# Editing an antibody Fv against a DUF465 domain-containing protein

The target is a DUF465 domain-containing protein from Terriglobus.

Target sequence: MQKPAKVQDKYYLKSLHEEIALFDRKLAHLAKYEVFASEAERDAAIGKMETKRATLARTAQKLVEDGIEFHPSELPRSLRTQTESTENANIA

Starting Fv, numbered sequentially along each chain: VH: EVQLLESGGGLVQPGGSLRLSCAASGFTLNSDLMAWVRQAPGKGLEWVSLLRAGTGYIYYADSVKGRFTISRDNSKNTLFLQMNRLRVEDTAVYFCVRSSIITPGAFDLWGRGTLVTVSS VL: DIQMTQSPSTLSASVGDRVTMTCRASQTIESALAWYQQKPGKAPKLLIYQASSLQSGIPSRFSGSGSGTEFTLTISSLQPDDVATYYCQQYYMLLTFGLGTKVEIK

In silico complex, binder last:
Amino acid sequence: MQKPAKVQDKYYLKSLHEEIALFDRKLAHLAKYEVFASEAERDAAIGKMETKRATLARTAQKLVEDGIEFHPSELPRSLRTQTESTENANIA
Amino acid sequence: EVQLLESGGGLVQPGGSLRLSCAASGFTLNSDLMAWVRQAPGKGLEWVSLLRAGTGYIYYADSVKGRFTISRDNSKNTLFLQMNRLRVEDTAVYFCVRSSIITPGAFDLWGRGTLVTVSS
Amino acid sequence: DIQMTQSPSTLSASVGDRVTMTCRASQTIESALAWYQQKPGKAPKLLIYQASSLQSGIPSRFSGSGSGTEFTLTISSLQPDDVATYYCQQYYMLLTFGLGTKVEIK
Repeated sequence: MQKPAKVQDKYYLKSLHEEIALFDRKLAHLAKYEVFASEAERDAAIGKMETKRATLARTAQKLVEDGIEFHPSELPRSLRTQTESTENANIA
Repeated sequence: EVQLLESGGGLVQPGGSLRLSCAASGFTLNSDLMAWVRQAPGKGLEWVSLLRAGTGYIYYADSVKGRFTISRDNSKNTLFLQMNRLRVEDTAVYFCVRSSIITPGAFDLWGRGTLVTVSS
Repeated sequence: DIQMTQSPSTLSASVGDRVTMTCRASQTIESALAWYQQKPGKAPKLLIYQASSLQSGIPSRFSGSGSGTEFTLTISSLQPDDVATYYCQQYYMLLTFGLGTKVEIK
């Protein structure tokens, strides 16, 4: 039996959130331990990683706009800074 | 509705100091990039200071390095720019700007600006 | 230091004209380029990010193209509401704005 398309999209959204969280951790690690030849080169390196994360985030946002649901505990820390509303108040 | 609102501009003598504030509403100020961008009267846009919230790195344009300090207070949802040893060439409208995680480095939200005039 | 050169400085066109302006980077910025519209007395507004992606809420008559060092903003049919100054900005390595292109209706 084939799974409905929305079930596959929920799994896909969860995997996007997990990848975004991985980039969040990579960026934090880079900030703590990496050494760069200049501030400009550091900014460029961070910016490239942020751009890759942004591609994932845009795809995740599109799924949410299309009505795909997710558990709030799946939301990466970086996406929690996007104040969409008080919906988090209804989680518990 | 999301917005940024700058305050703290005014008239100051060369060598003086001002502290600009930028209050965020409708979102949390933990966005990936916050910045100050200025525009001298009749001139173009110039980057002043950048905060990459995800890493904590702070950057300054060479023209303000050592004189200006960007900071934020998450409990007040407010970004600051402390400007010391002001010069006439610092005269500008100062915009507070945000770049979301979706468009890092492209500023999708701008405040209305606050005017700083440095005049002897 | 990445410099951004915009041309022309001023552009006059008629309502309905196709309008094109350019932005050139002193070194490759890949596609890390934004375009802004600014009307007198107002804050700039983001039009295009990542060289060619249209920002939400921006009319489809605006489009961006290019990569590397040369970029173009096009208005397919100029409207009176499009009278403004247009700025490009790189975000490949720190930030740099161009000096702007002022668009007028003749």

All structures and effects on binding are computed predictions, not measurements.

## Candidate 1: VH R to L at position 52, I to M at position 101

VH R52, in CDR-H2, forms salt bridges with target D43 and E50 and rests against I46. VH I101, in CDR-H3, contacts target R53, S78 and L79. The candidate ranks far lower than the starting design, which remains the baseline. No reliable pose emerges. Leucine cannot pair with the acidic residues, a plausible cost, though methionine may contribute too.

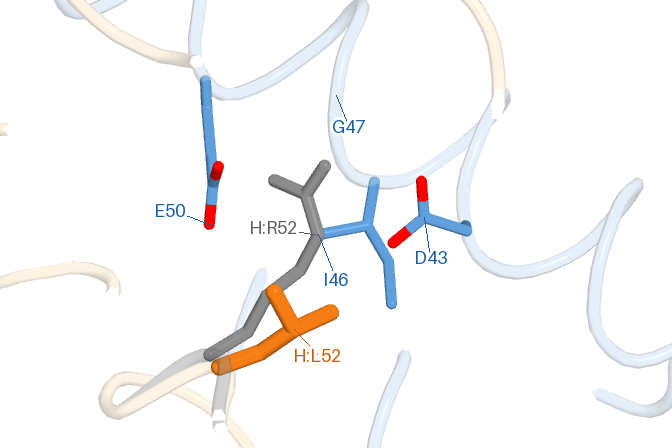
VH R to L at position 52 is overlaid on the baseline pose, with the old side chain gray, the new one orange and target D43, I46 and E50 blue. These views use one predicted model apiece and draw its polar contacts as dashes; some don't hold up in repeat predictions, and the text doesn't count them.

## Candidate 2: VH I to L at position 102

In CDR-H3, VH I102 lies against target A57 and R58, and its backbone hydrogen-bonds to R58. Leucine is predicted to be beneficial and enters the baseline. The contacts are unchanged, so they do not explain the gain. Moving the branch away from the backbone may ease the fit against the target helix.

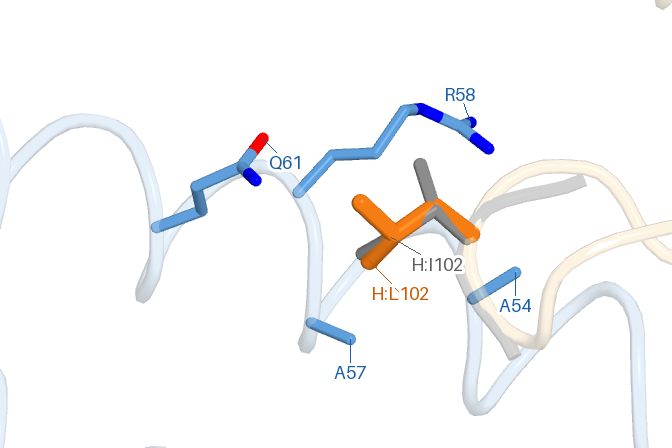
VH I to L at position 102 appears beside target A57 and R58.

## Candidate 3: VH S to H at position 31, P to S at position 104; VL Q to N at position 50

VH S31 hydrogen-bonds to target T81 and Q82, VH P104 sits against target E50 and A54, and VL Q50 grazes target T51. Together the edits are predicted to be strongly deleterious. The Fv cannot be placed confidently. Histidine may crowd a serine-sized site, and losing proline may loosen CDR-H3.

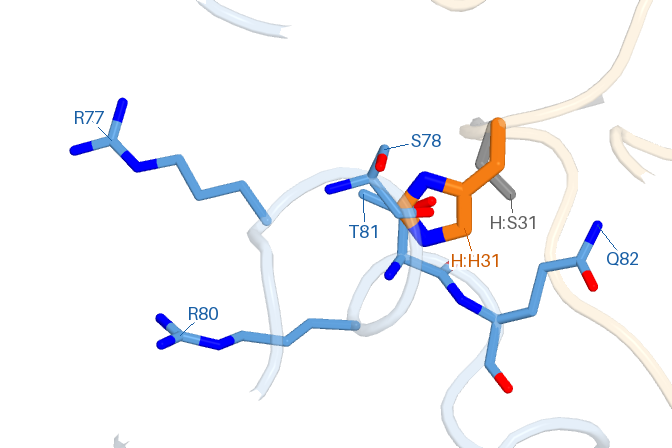
VH S to H at position 31 is overlaid on the baseline pose near target T81 and Q82.

## Candidate 4: VH S to D at position 31, Y to I at position 57

VH S31 again starts with hydrogen bonds to target T81 and Q82. VH Y57, in CDR-H2, covers target A31, R42 and I46 and hydrogen-bonds to the A31 backbone. This pair underperforms badly in silico, leaving no dependable pose. Aspartate adds a charge and isoleucine lacks the hydroxyl, but their effects cannot be separated here.

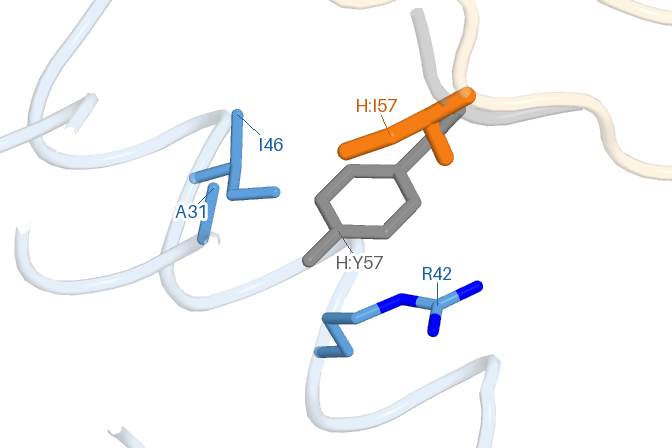
VH Y to I at position 57 is overlaid on the baseline pose beside target A31, R42 and I46.

## Candidate 5: VH Y to D at position 57, P to Y at position 104; VL E to L at position 30

VH Y57 contacts target A31, R42 and I46, VH P104 meets target E50 and A54, and VL E30 forms a salt bridge with target K48. The modelled interface deteriorates sharply, and its geometry becomes uncertain. Possible causes are a charge on a partly nonpolar patch, a bulky ring in proline's place and the missing salt bridge.

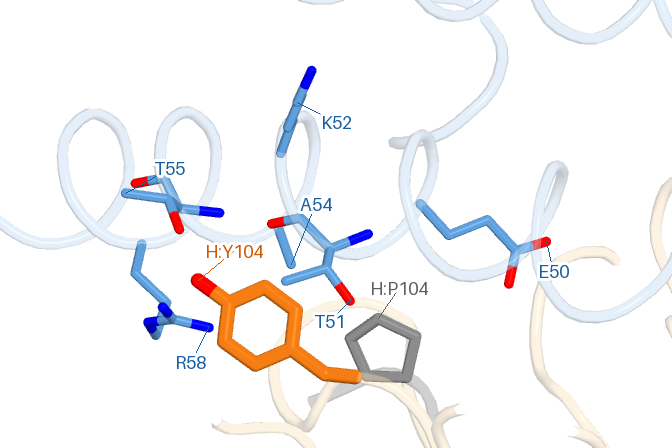
VH P to Y at position 104 is overlaid on the baseline pose near target E50, T51 and A54.

## Candidate 6: VH I to R at position 101, L to V at position 102; VL Y to T at position 49

VH I101 touches target R53, S78 and L79. VH L102 meets target A57 and R58, and framework VL Y49 also leans on that arginine. The combination is predicted to be severely damaging, with no trustworthy pose. The new arginine may be repelled by target R53, while the smaller side chains may leave target R58 poorly covered.

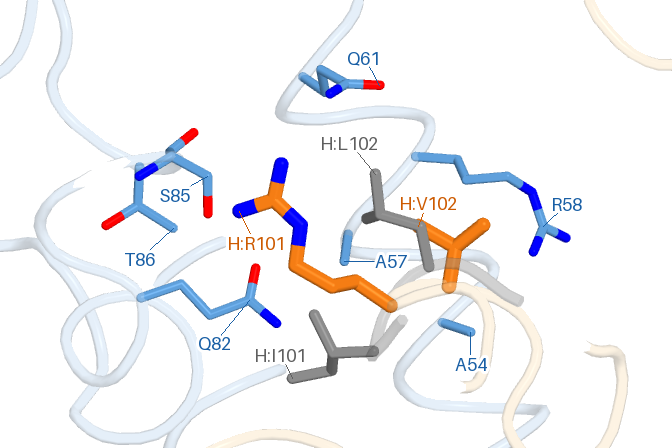
VH I to R at position 101 and L to V at position 102 are overlaid on the baseline pose near target A57, R58 and Q61.

## Candidate 7: VH A to K at position 53

VH A53, in CDR-H2, has no lasting contact with the target. Lysine is predicted to be neutral, and the baseline stands. The pose shifts, but lysine finds no stable partner either, which probably explains why its length and charge matter little.

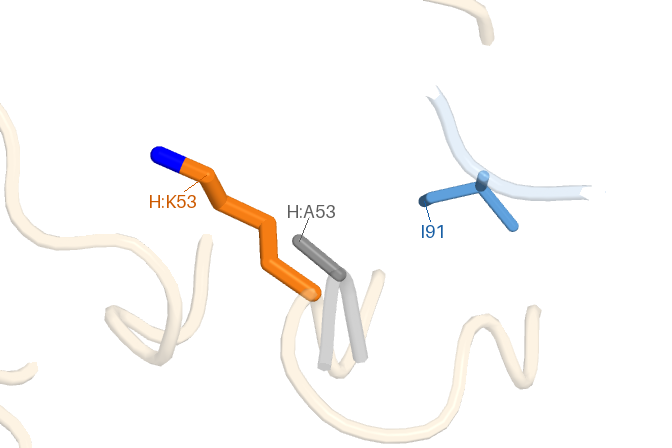
VH A to K at position 53 is shown with target I91.

## Candidate 8: VL M to V at position 93

In CDR-L3, VL M93 reaches target A40, E41 and A44. Valine is predicted to be tolerated, without a gain, and is not kept. It touches only target A40, which neighbouring VL L94 no longer contacts. Some of this packing therefore seems dispensable.

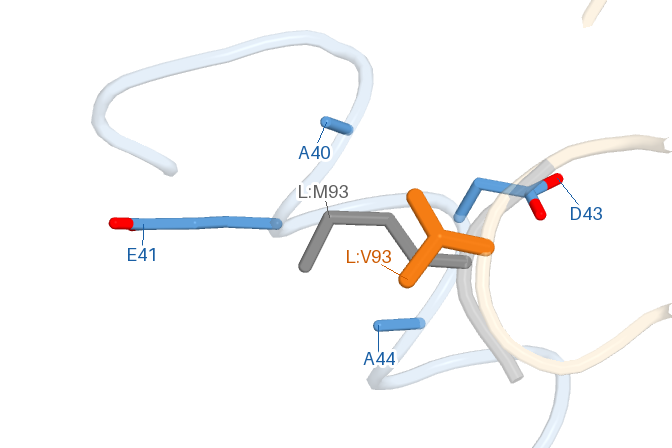
VL M to V at position 93 appears with target A40, E41 and A44.

## Candidate 9: VH F to E at position 27, D to G at position 32

Neither VH F27 nor VH D32, both in CDR-H1, engages the target consistently. The modelled interface improves, and both edits are carried forward.

In a shifted pose, VH E27 contacts and hydrogen-bonds to target T81, while VH G32 brushes target E50. VH T28 gains a backbone-to-backbone hydrogen bond with target Q82, and VH N30 bonds to the backbone of target R77 and S78. VH I101 loses target L79. Glutamate may suit this polar stretch, and glycine may free the loop or relieve repulsion near target E50, but neither edit is tested alone.

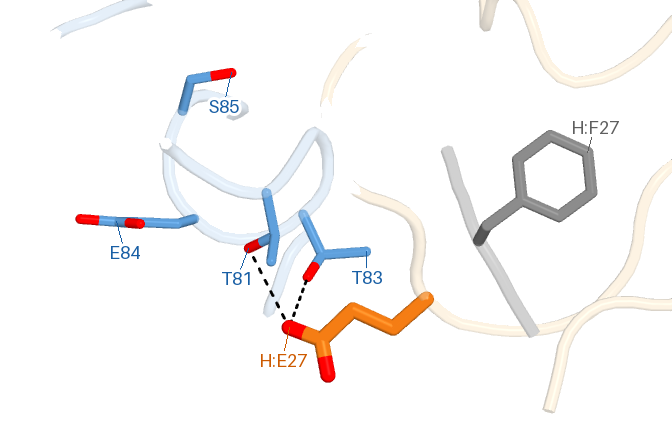
VH F to E at position 27 is shown near target T81, T83 and E84.

## Candidate 10: VH P to L at position 104

VH P104 rests on target E50 and A54. With leucine as its only edit, the candidate ranks far lower. Leucine keeps those contacts and adds target T51, yet VH N30 loses its bonds to the backbone of target R77 and S78. Proline's compact, rigid ring may set the loop shape, which would also fit the serine and tyrosine candidates.

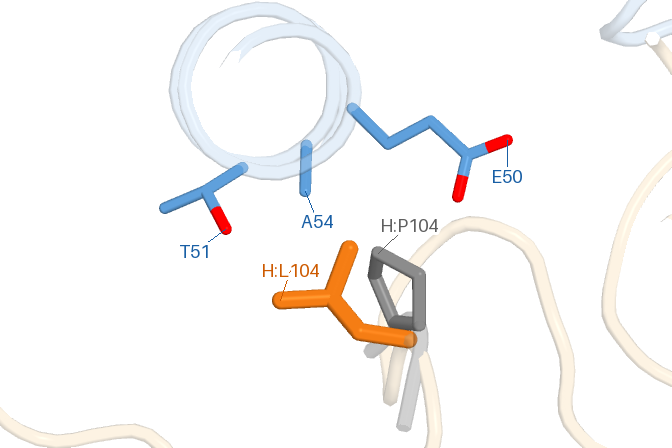
VH P to L at position 104 appears against target E50, T51 and A54.

## Candidate 11: VH E to R at position 27, I to P at position 101

VH E27 hydrogen-bonds to target T81, and VH I101 lies against target R53 and S78. These edits are predicted to be highly deleterious. No convincing pose is found, so the cause is uncertain. Charge reversal could disturb CDR-H1, or proline could distort CDR-H3.

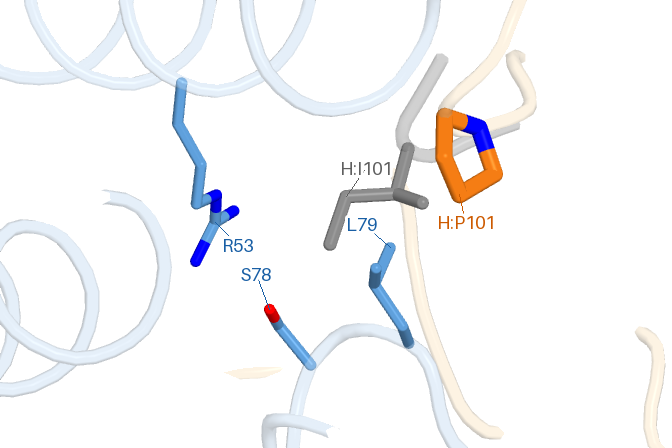
VH I to P at position 101 is overlaid on the baseline pose beside target R53, S78 and L79.

## Candidate 12: VH T to N at position 28, Y to L at position 59

VH T28 shares a backbone hydrogen bond with target Q82. VH Y59 spans target E39, R42 and D43 and hydrogen-bonds to R42. The candidate underperforms in silico.

As the pose shifts, VH N28 only skims target T81, VH L59 retains just target D43, and VH E27 and N30 lose hydrogen bonds. New contacts elsewhere in CDR-H2 apparently do not make up for these losses.

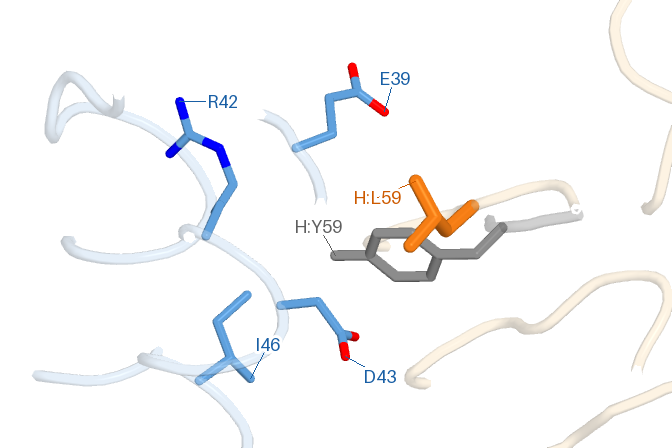
VH Y to L at position 59 is shown with target E39, R42 and D43.

## Candidate 13: VH E to F at position 27, Y to I at position 57; VL M to V at position 93

VH E27 bonds to target T81, VH Y57 bonds to the backbone of target A31, and VL M93 touches target A40 and A44. The modelled interface deteriorates.

The restored VH F27 scarcely reaches target Q82, VH I57 keeps tyrosine's packing without its hydrogen bond, and VL V93 meets only target A40. VH N30 again loses its bonds, although other contacts form. Since valine alone was neutral on an earlier baseline, the VH edits are the likelier cause.

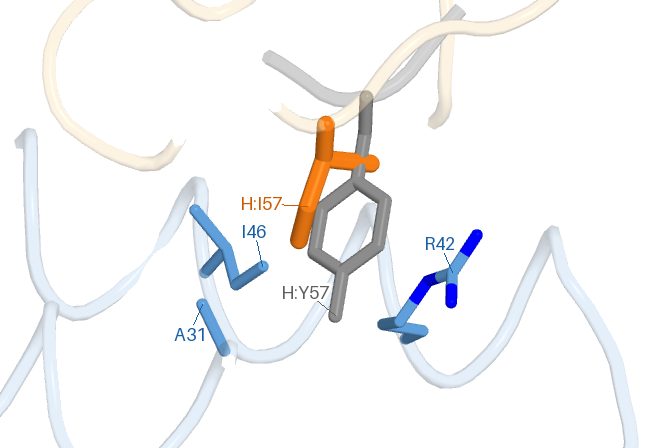
VH Y to I at position 57 appears beside target A31, R42 and I46.

## Candidate 14: VH A to K at position 53, G to F at position 54, Y to I at position 57

Within CDR-H2, VH A53 and G54 lack stable contacts, while VH Y57 covers target A31, R42 and I46. The trio is predicted to be advantageous and joins the baseline.

The pose shifts, and VH F54 settles against target D24, L27, R77 and S78. VH K53 remains unengaged, and VH I57 preserves the packing but drops the bond to target A31. VH N30 trades its bond to target S78 for one to the backbone of target R80, while VH S31 takes up target S78. The phenyl ring, bridging separate helical segments, plausibly drives the gain, though no candidate isolates it.

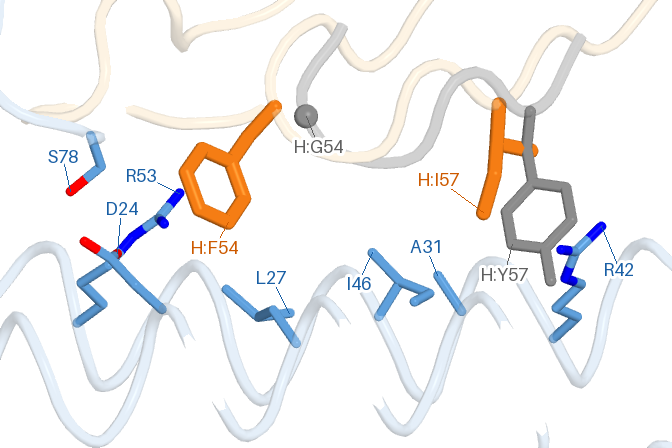
VH G to F at position 54 and Y to I at position 57 appear with target D24, L27, A31, I46 and S78.

## Candidate 15: VH Y to E at position 59; VL M to N at position 93

VH Y59 now lies against target E39 and D43, bonding to the D43 backbone, and VL M93 contacts target A40 and A44. This candidate ranks much lower and has no reliable pose. Glutamate is probably repelled by the acidic patch, and polar asparagine may suit the alanines poorly.

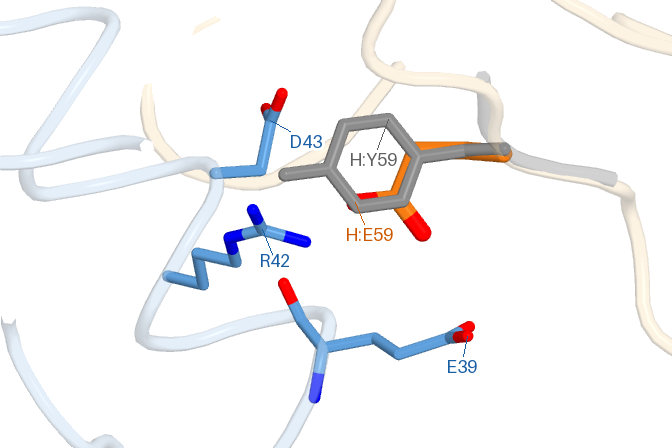
VH Y to E at position 59 is overlaid on the baseline pose near target E39, R42 and D43.

## Candidate 16: VH F to V at position 54, T to D at position 55; VL Y to E at position 92

VH F54 contacts target D24, L27, R77 and S78, and VH T55 touches target L27 and A31. VL Y92 lies along target K48 and hydrogen-bonds to it. The set is predicted to be very damaging, and the pose is unresolved. Valine may be too short to bridge the site, aspartate would face nonpolar residues, and glutamate gives up aromatic packing.

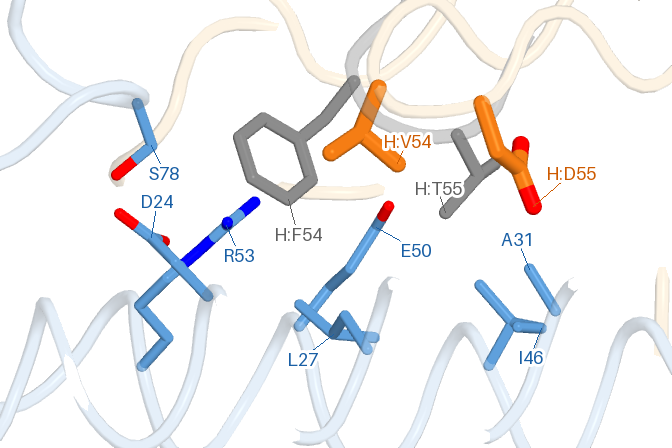
VH F to V at position 54 and T to D at position 55 are overlaid on the baseline pose near target D24, L27 and A31.

## The final design and what the target favors

Candidate 14 is the best design overall, ranking far higher than the start, with a confidently predicted interface. It carries VH E27, G32, K53, F54, I57 and L102, with VL unchanged.

Final sequence: VH: EVQLLESGGGLVQPGGSLRLSCAASGETLNSGLMAWVRQAPGKGLEWVSLLRKFTGIIYYADSVKGRFTISRDNSKNTLFLQMNRLRVEDTAVYFCVRSSILTPGAFDLWGRGTLVTVSS VL: DIQMTQSPSTLSASVGDRVTMTCRASQTIESALAWYQQKPGKAPKLLIYQASSLQSGIPSRFSGSGSGTEFTLTISSLQPDDVATYYCQQYYMLLTFGLGTKVEIK

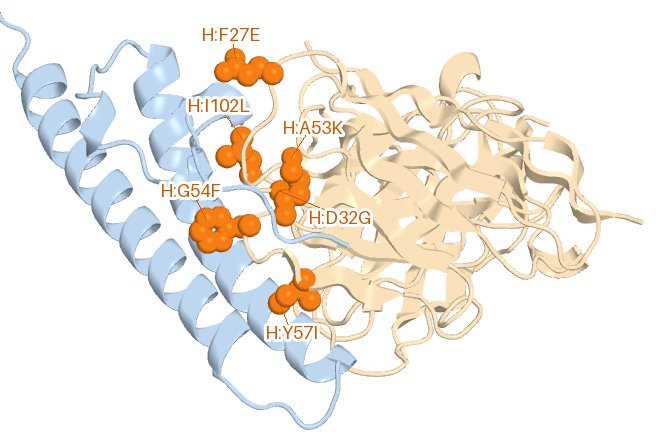
The final complex shows the target in pale blue, the Fv in pale orange and the edited side chains as orange spheres.

Along the target's helices, the predictions favor complementary charges: VH R52 against target D43 and E50, VH K65 against target E39, and VL E30 against target K48. They also favor keeping the tyrosines VH Y59 and VL Y92, which combine packing with hydrogen bonds. CDR-H3 does best with nonpolar VH I101, L102 and P104, and single edits support the last two.

In CDR-H2, the favored combination has aromatic VH F54, small uncharged VH T55 and a hydrophobic side chain at VH position 57, where the hydroxyl appears optional in this setting. In CDR-H1, polar VH E27 and tiny VH G32 accompany hydrogen bonds to target S78 through Q82, largely to the backbone. VH position 53 and VL position 93 allow some variation.

The predictions argue against replacing VH P104, even when a contact is gained. Less certainly, since those edits come in groups, they disfavor removing salt bridges, placing like charges together and putting acidic residues against the nonpolar patch around target L27, A31 and I46.